Side-chain substitutions in a minibinder against a DUF5634 family protein

The target is a DUF5634 family protein from Bacillales.

Target sequence: MEFQSREEVIRDLQKQMPSIMDEFDVEEIGVYEEEGEGNHYYMGYTVRKNGHVYMINTPYVKNDKKELTQAEETWTIQEEEGESKGYRSLNEVFQKINEKTLH

Starting binder sequence: MRRAKRLIYILFDLLREARENGDPEKAERYTRKAIPIVRKVLEKEKDEEERRFFEAMLDFLERLLENGDVDPEEFEDFFDFVMRFRRFVRLERQ

All structures and binding outcomes here are predictions drawn from modeled interfaces, not measurements.

1. R2Q/L91I is made in the starting design, the first reference. Binder R2, in the first helix, rests against target E34, while L91, in the binder's strand, touches target M17, P18 and M21 and pairs with the I29 backbone. Predicted affinity decreases. The variant cannot be placed reliably on the target, and neither substitution can be blamed alone.

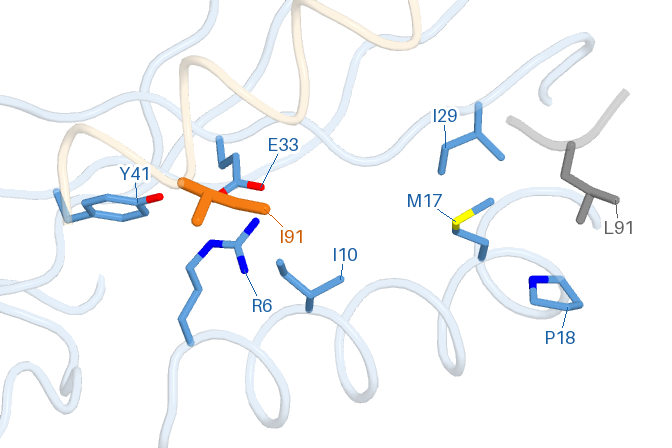
L91I overlaid on the reference pose near target M17, P18 and I29, with the old side chain gray, the new one orange and target residues blue. These views use one predicted model apiece and draw its polar contacts as dashes; a bond that most other predictions lack is treated as absent in the text.

2. E17L/R87E replaces a helix glutamate that touches target G51 and forms a salt bridge with R48, and a loop arginine near the like-charged target R6. The pair ranks lower. Its binding geometry is uncertain, so contacts offer no explanation.

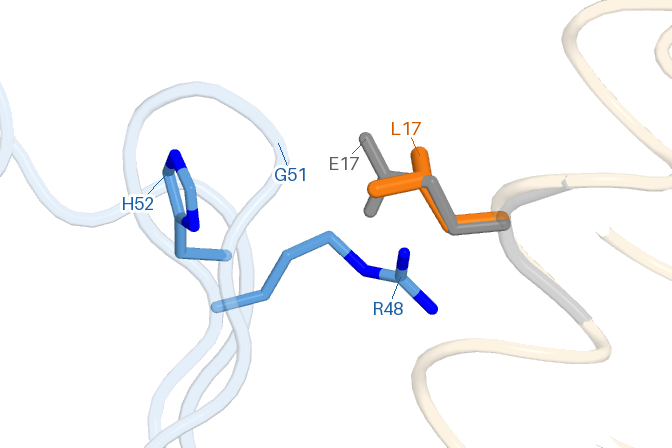
E17L overlaid on the reference pose, with target R48, G51 and H52.

3. L91V shortens the strand leucine lying against target M17, P18 and M21. Predicted affinity increases, and this design becomes the reference. Valine gives up P18 but keeps both methionines and the backbone hydrogen bond to target I29. Its β-branched shape favors strands, and its small size may suit this hydrophobic patch.

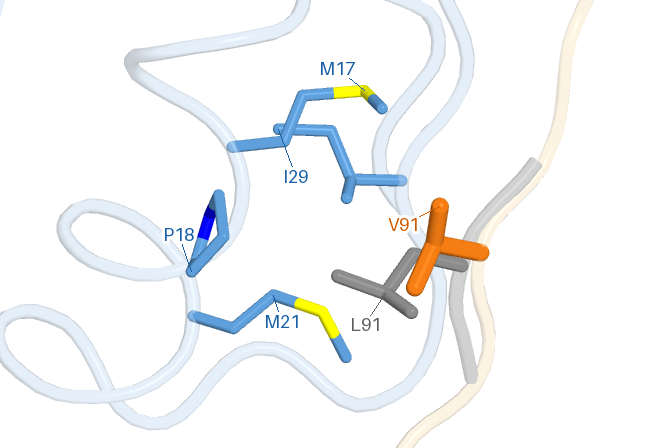
L91V with target M17, P18, M21 and I29.

4. Y9H changes a first-helix tyrosine that leans on target M55. The substitution is predicted to be very harmful. No dependable bound arrangement emerges, but the smaller, more polar histidine may be a poorer partner for methionine.

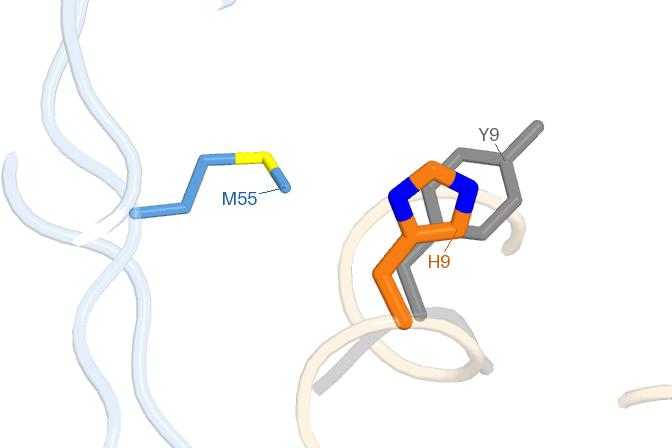
Y9H beside target M55.

5. E17I/F88H alters helix and strand together. Binder E17 pairs with target R48 and touches G51 but lies near the acidic E27, while binder F88 contacts target Y32 and M55. The variant comes out far ahead in the prediction and becomes the reference. I17 stays against target R48, and H88 contacts target G30, V31, Y32 and T46, hydrogen bonding to T46 and the V31 backbone. Both the new bonds and relief of charge repulsion may contribute.

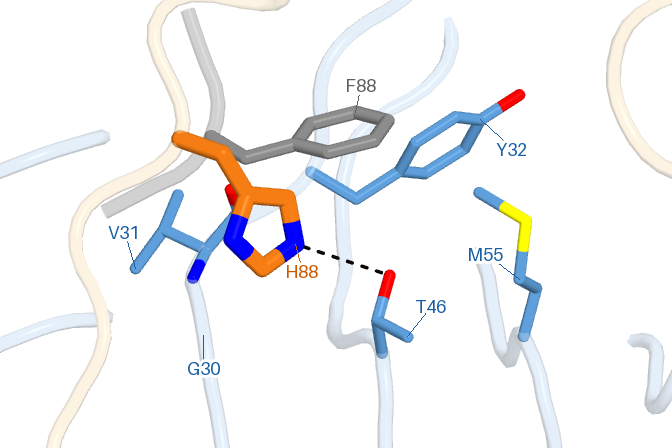
F88H with target G30, V31, Y32, T46 and M55.

6. L14I/I17Y changes two helix neighbors: L14 touches target V53 and E80, and I17 touches target R48. Predicted affinity is much lower. I14 retains only V53, while Y17 reaches target G51 as well as R48. Branching at position 14 or bulk at 17 could be responsible.

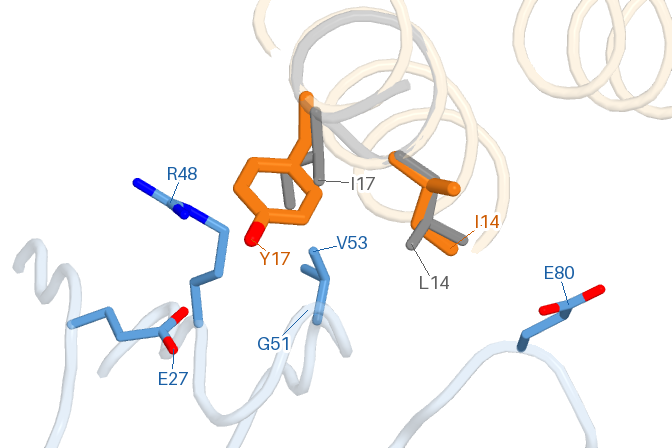
L14I/I17Y with target E27, R48, G51, V53 and E80.

7. R86V/V89G replaces a loop arginine hydrogen bonded to target T46 and a strand valine paired with the target V31 backbone. The combination is predicted to be harmless, ranking about level, and the reference stays. Both new residues only graze the target, and binder H88 shifts from target G30 and Y32 toward I10 and Q14. Gains and losses may cancel.

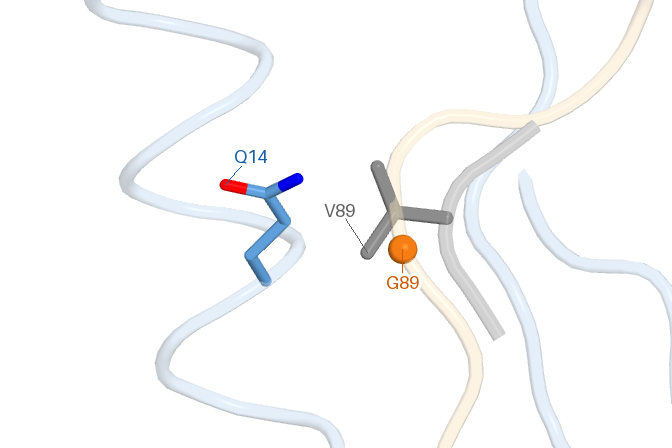
V89G beside target Q14.

8. L14I/R16Y changes the leucine against target V53 and E80, along with a helix arginine that forms a salt bridge with target E28 near the like-charged R48. The design ranks far lower. I14 keeps both partners, but Y16 makes no lasting contact. The lost salt bridge is a plausible cause, although L14I, shared with trial 6, may also be costly.

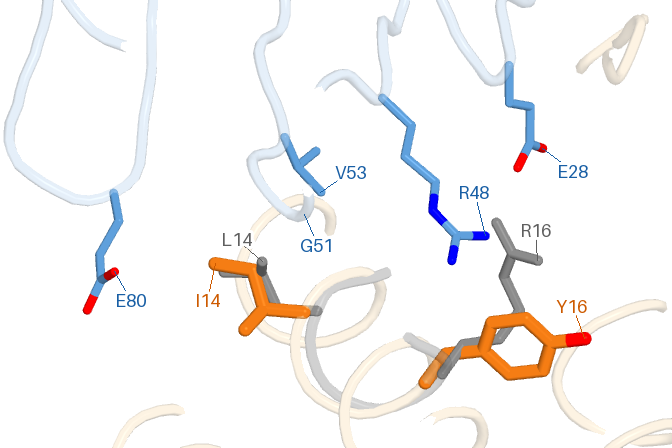
L14I/R16Y with target E28, R48, V53 and E80.

9. I17V/Y30H trims the isoleucine against target R48 and replaces a second-helix tyrosine that just brushes target E80. It comes out behind in the prediction. The new residues make much the same contacts, while binder H88 loses its hydrogen bond to target T46. Contacts at the substituted sites do not explain the decline.

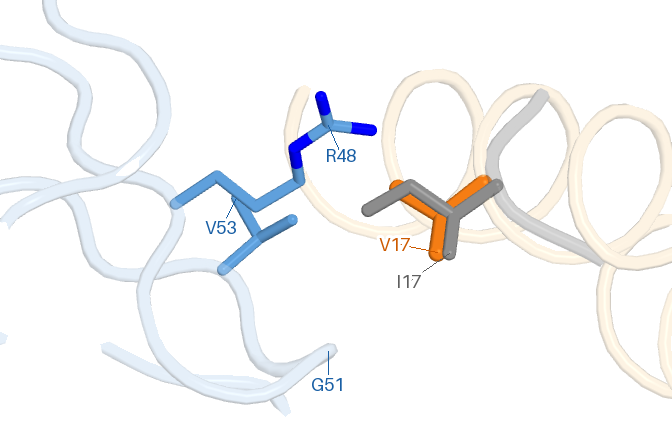
I17V with target R48, G51 and V53.

10. V89G, now alone, removes the side chain from the strand residue paired with target V31. Predicted affinity increases greatly, making this the reference. G89 keeps the pairing, binder R86 gains a backbone hydrogen bond to target E33, and binder R2 gains a hydrogen bond to target Y42. Glycine may let the adjoining loop settle against the target's strand. The comparison suggests that R86V cancels this benefit in trial 7.

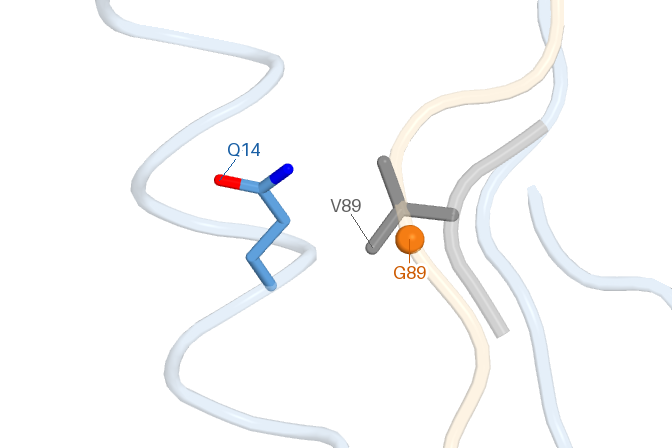
V89G with target Q14.

11. R93Q neutralizes a residue near the binder's C terminus that forms a salt bridge with target D25, lies against M21 and E27, and pairs with the E27 backbone. The variant ranks much lower. Glutamine preserves the backbone bond and the M21 contact but loses the salt bridge, and binder G89 loses its bond to target V31. The long, positive side chain probably helps anchor the strand's end.

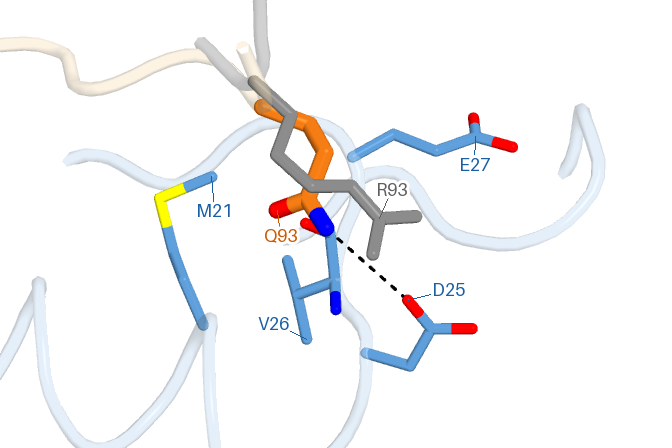
R93Q with target M21, D25, V26 and E27.

12. Y9H is tried in the current reference, where the tyrosine still meets target M55. Predicted affinity again decreases sharply. Histidine keeps that contact, although binder R87 loses target Y32 and binder V91 loses target M17. Touching M55 is apparently not enough, and the larger ring may seat the binder better.

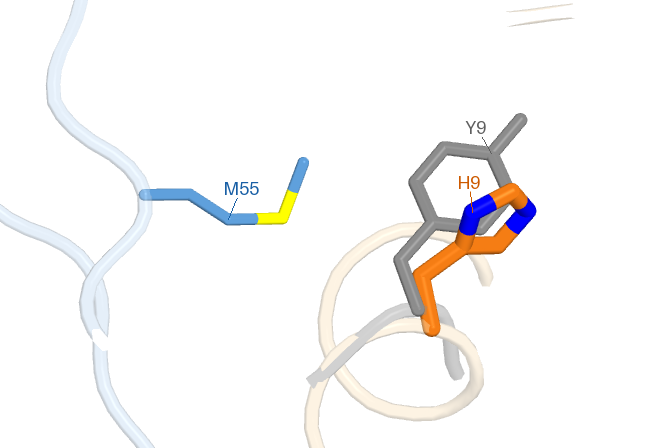
Y9H with target M55.

13. I17M puts a longer, flexible side chain in place of the isoleucine against target R48. This is predicted to be strongly harmful. Methionine touches both R48 and target G51, but binder R6 loses its contact with target Y32 and its salt bridge to E83. As with tyrosine in trial 6, extra reach brings no predicted benefit, perhaps because it shifts the helix.

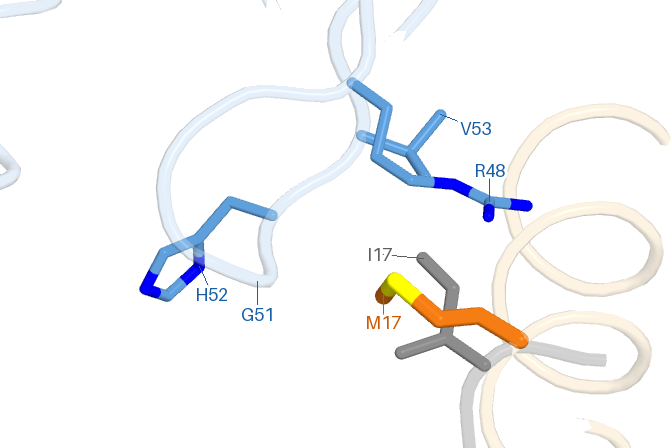
I17M with target R48, G51, H52 and V53.

14. R2V replaces the arginine that forms a salt bridge with target E34 and a hydrogen bond with Y42. The design falls far behind in the prediction. Valine still touches E34 but can make neither polar interaction, which likely loosens the start of the helix.

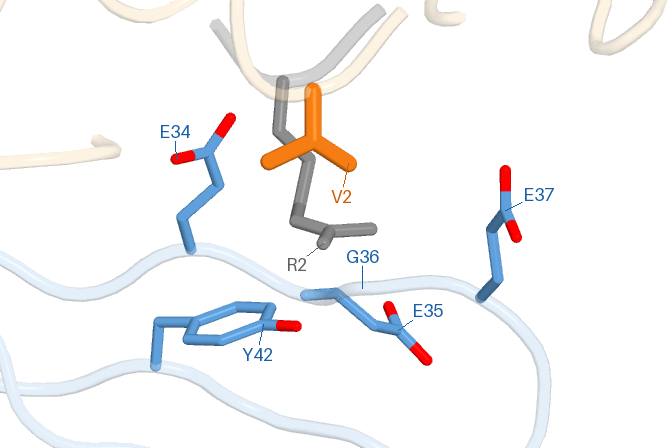
R2V with target E34, E35, G36, E37 and Y42.

15. K33L exchanges the second-helix lysine that forms a salt bridge with target E80. Predicted affinity is far lower. Leucine scarcely reaches the glutamate. Because binder L7, I10, L11 and L14 surround that carboxylate, removing its counter-charge probably leaves it poorly compensated among nonpolar groups.

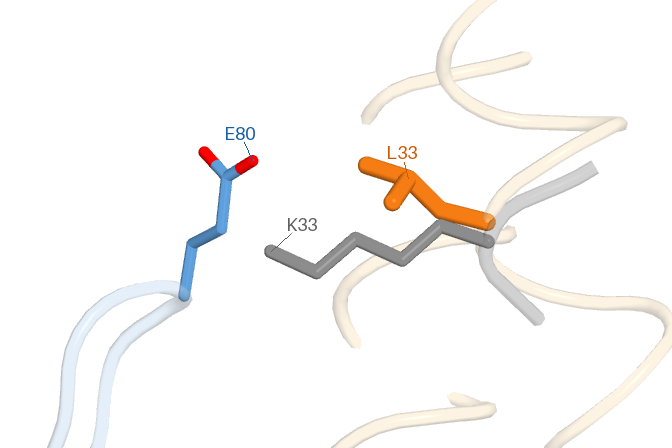
K33L beside target E80.

16. G89T/E92H changes two strand residues, the glycine paired with target V31 and a glutamate near the like-charged target E28. The pair ranks much lower. T89 hydrogen bonds to target Q14 and H92 to E28, but the backbone bonds from binder positions 89 and 86 to target V31 and E33 disappear. Lost backbone pairing may outweigh the new bonds, though neither substitution is tested alone.

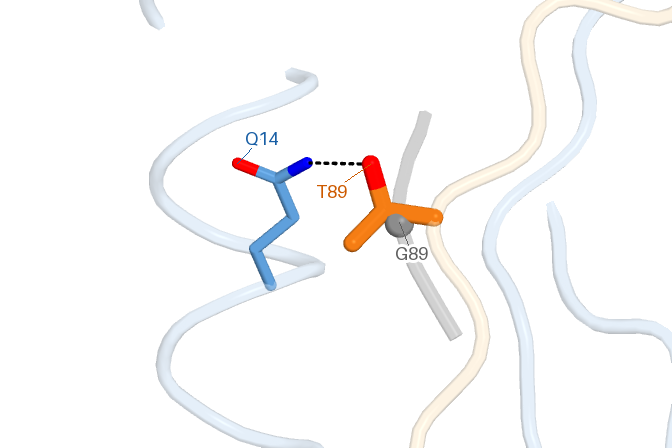
G89T beside target Q14.

17. R3S shortens a first-helix arginine that lies against target E83 and hydrogen bonds through its backbone to target Q78. Predicted affinity decreases steeply. Serine keeps the Q78 bond but loses E83, and binder R6 also loses its salt bridge to that residue. R3 may therefore support a wider polar network.

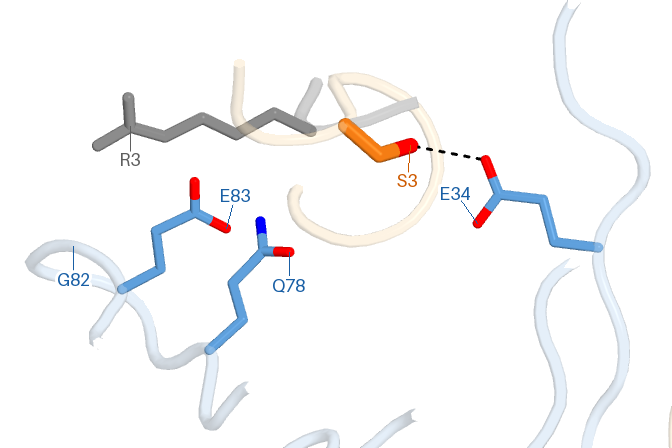
R3S with target E34, Q78, G82 and E83.

The best design is the reference from trial 10, carrying E17I/F88H/V89G/L91V. Its predicted affinity is far higher than that of the starting design, and its interface is modeled with confidence.

Final binder sequence: MRRAKRLIYILFDLLRIARENGDPEKAERYTRKAIPIVRKVLEKEKDEEERRFFEAMLDFLERLLENGDVDPEEFEDFFDFVMRFRRHGRVERQ

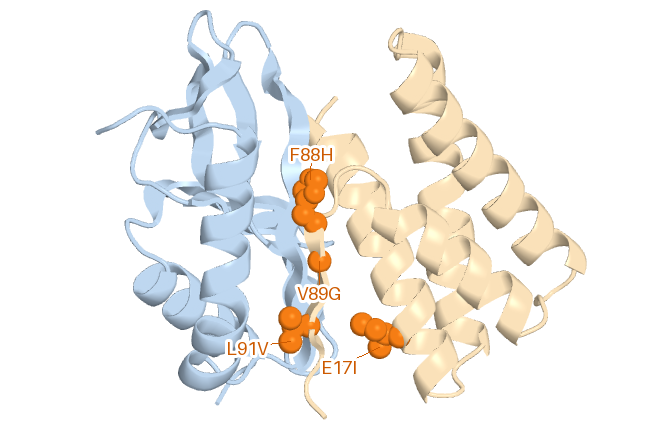
The final complex, with the target pale blue, the binder pale orange and the side chains that differ from the start as orange spheres.

The predictions favor a binder that meets this target's acidic surface with long, positive side chains: R2 at target E34, R3 and R6 around target E83, K33 at target E80 and R93 at target D25. Binder R16 and R90 also pair with target E28, though their separate contributions are untested. On the helix face, binder Y9, I10 and L14 supply aromatic and aliphatic packing over target V53 and M55. Isoleucine is favored over methionine at binder position 17, where the other replacements occur only in double substitutions.

Along the binder's strand, the predictions favor backbone pairing with target I29 and V31, extended to E27 and E33 by the flanking loops. This goes with glycine at binder position 89, a compact valine at 91 against target M17 and M21, and possibly a hydrogen-bonding histidine at 88. The changes to avoid are neutralizing the positive anchors, replacing binder Y9 with histidine, lengthening the side chain at 17, and gaining new polar contacts at the expense of backbone pairing.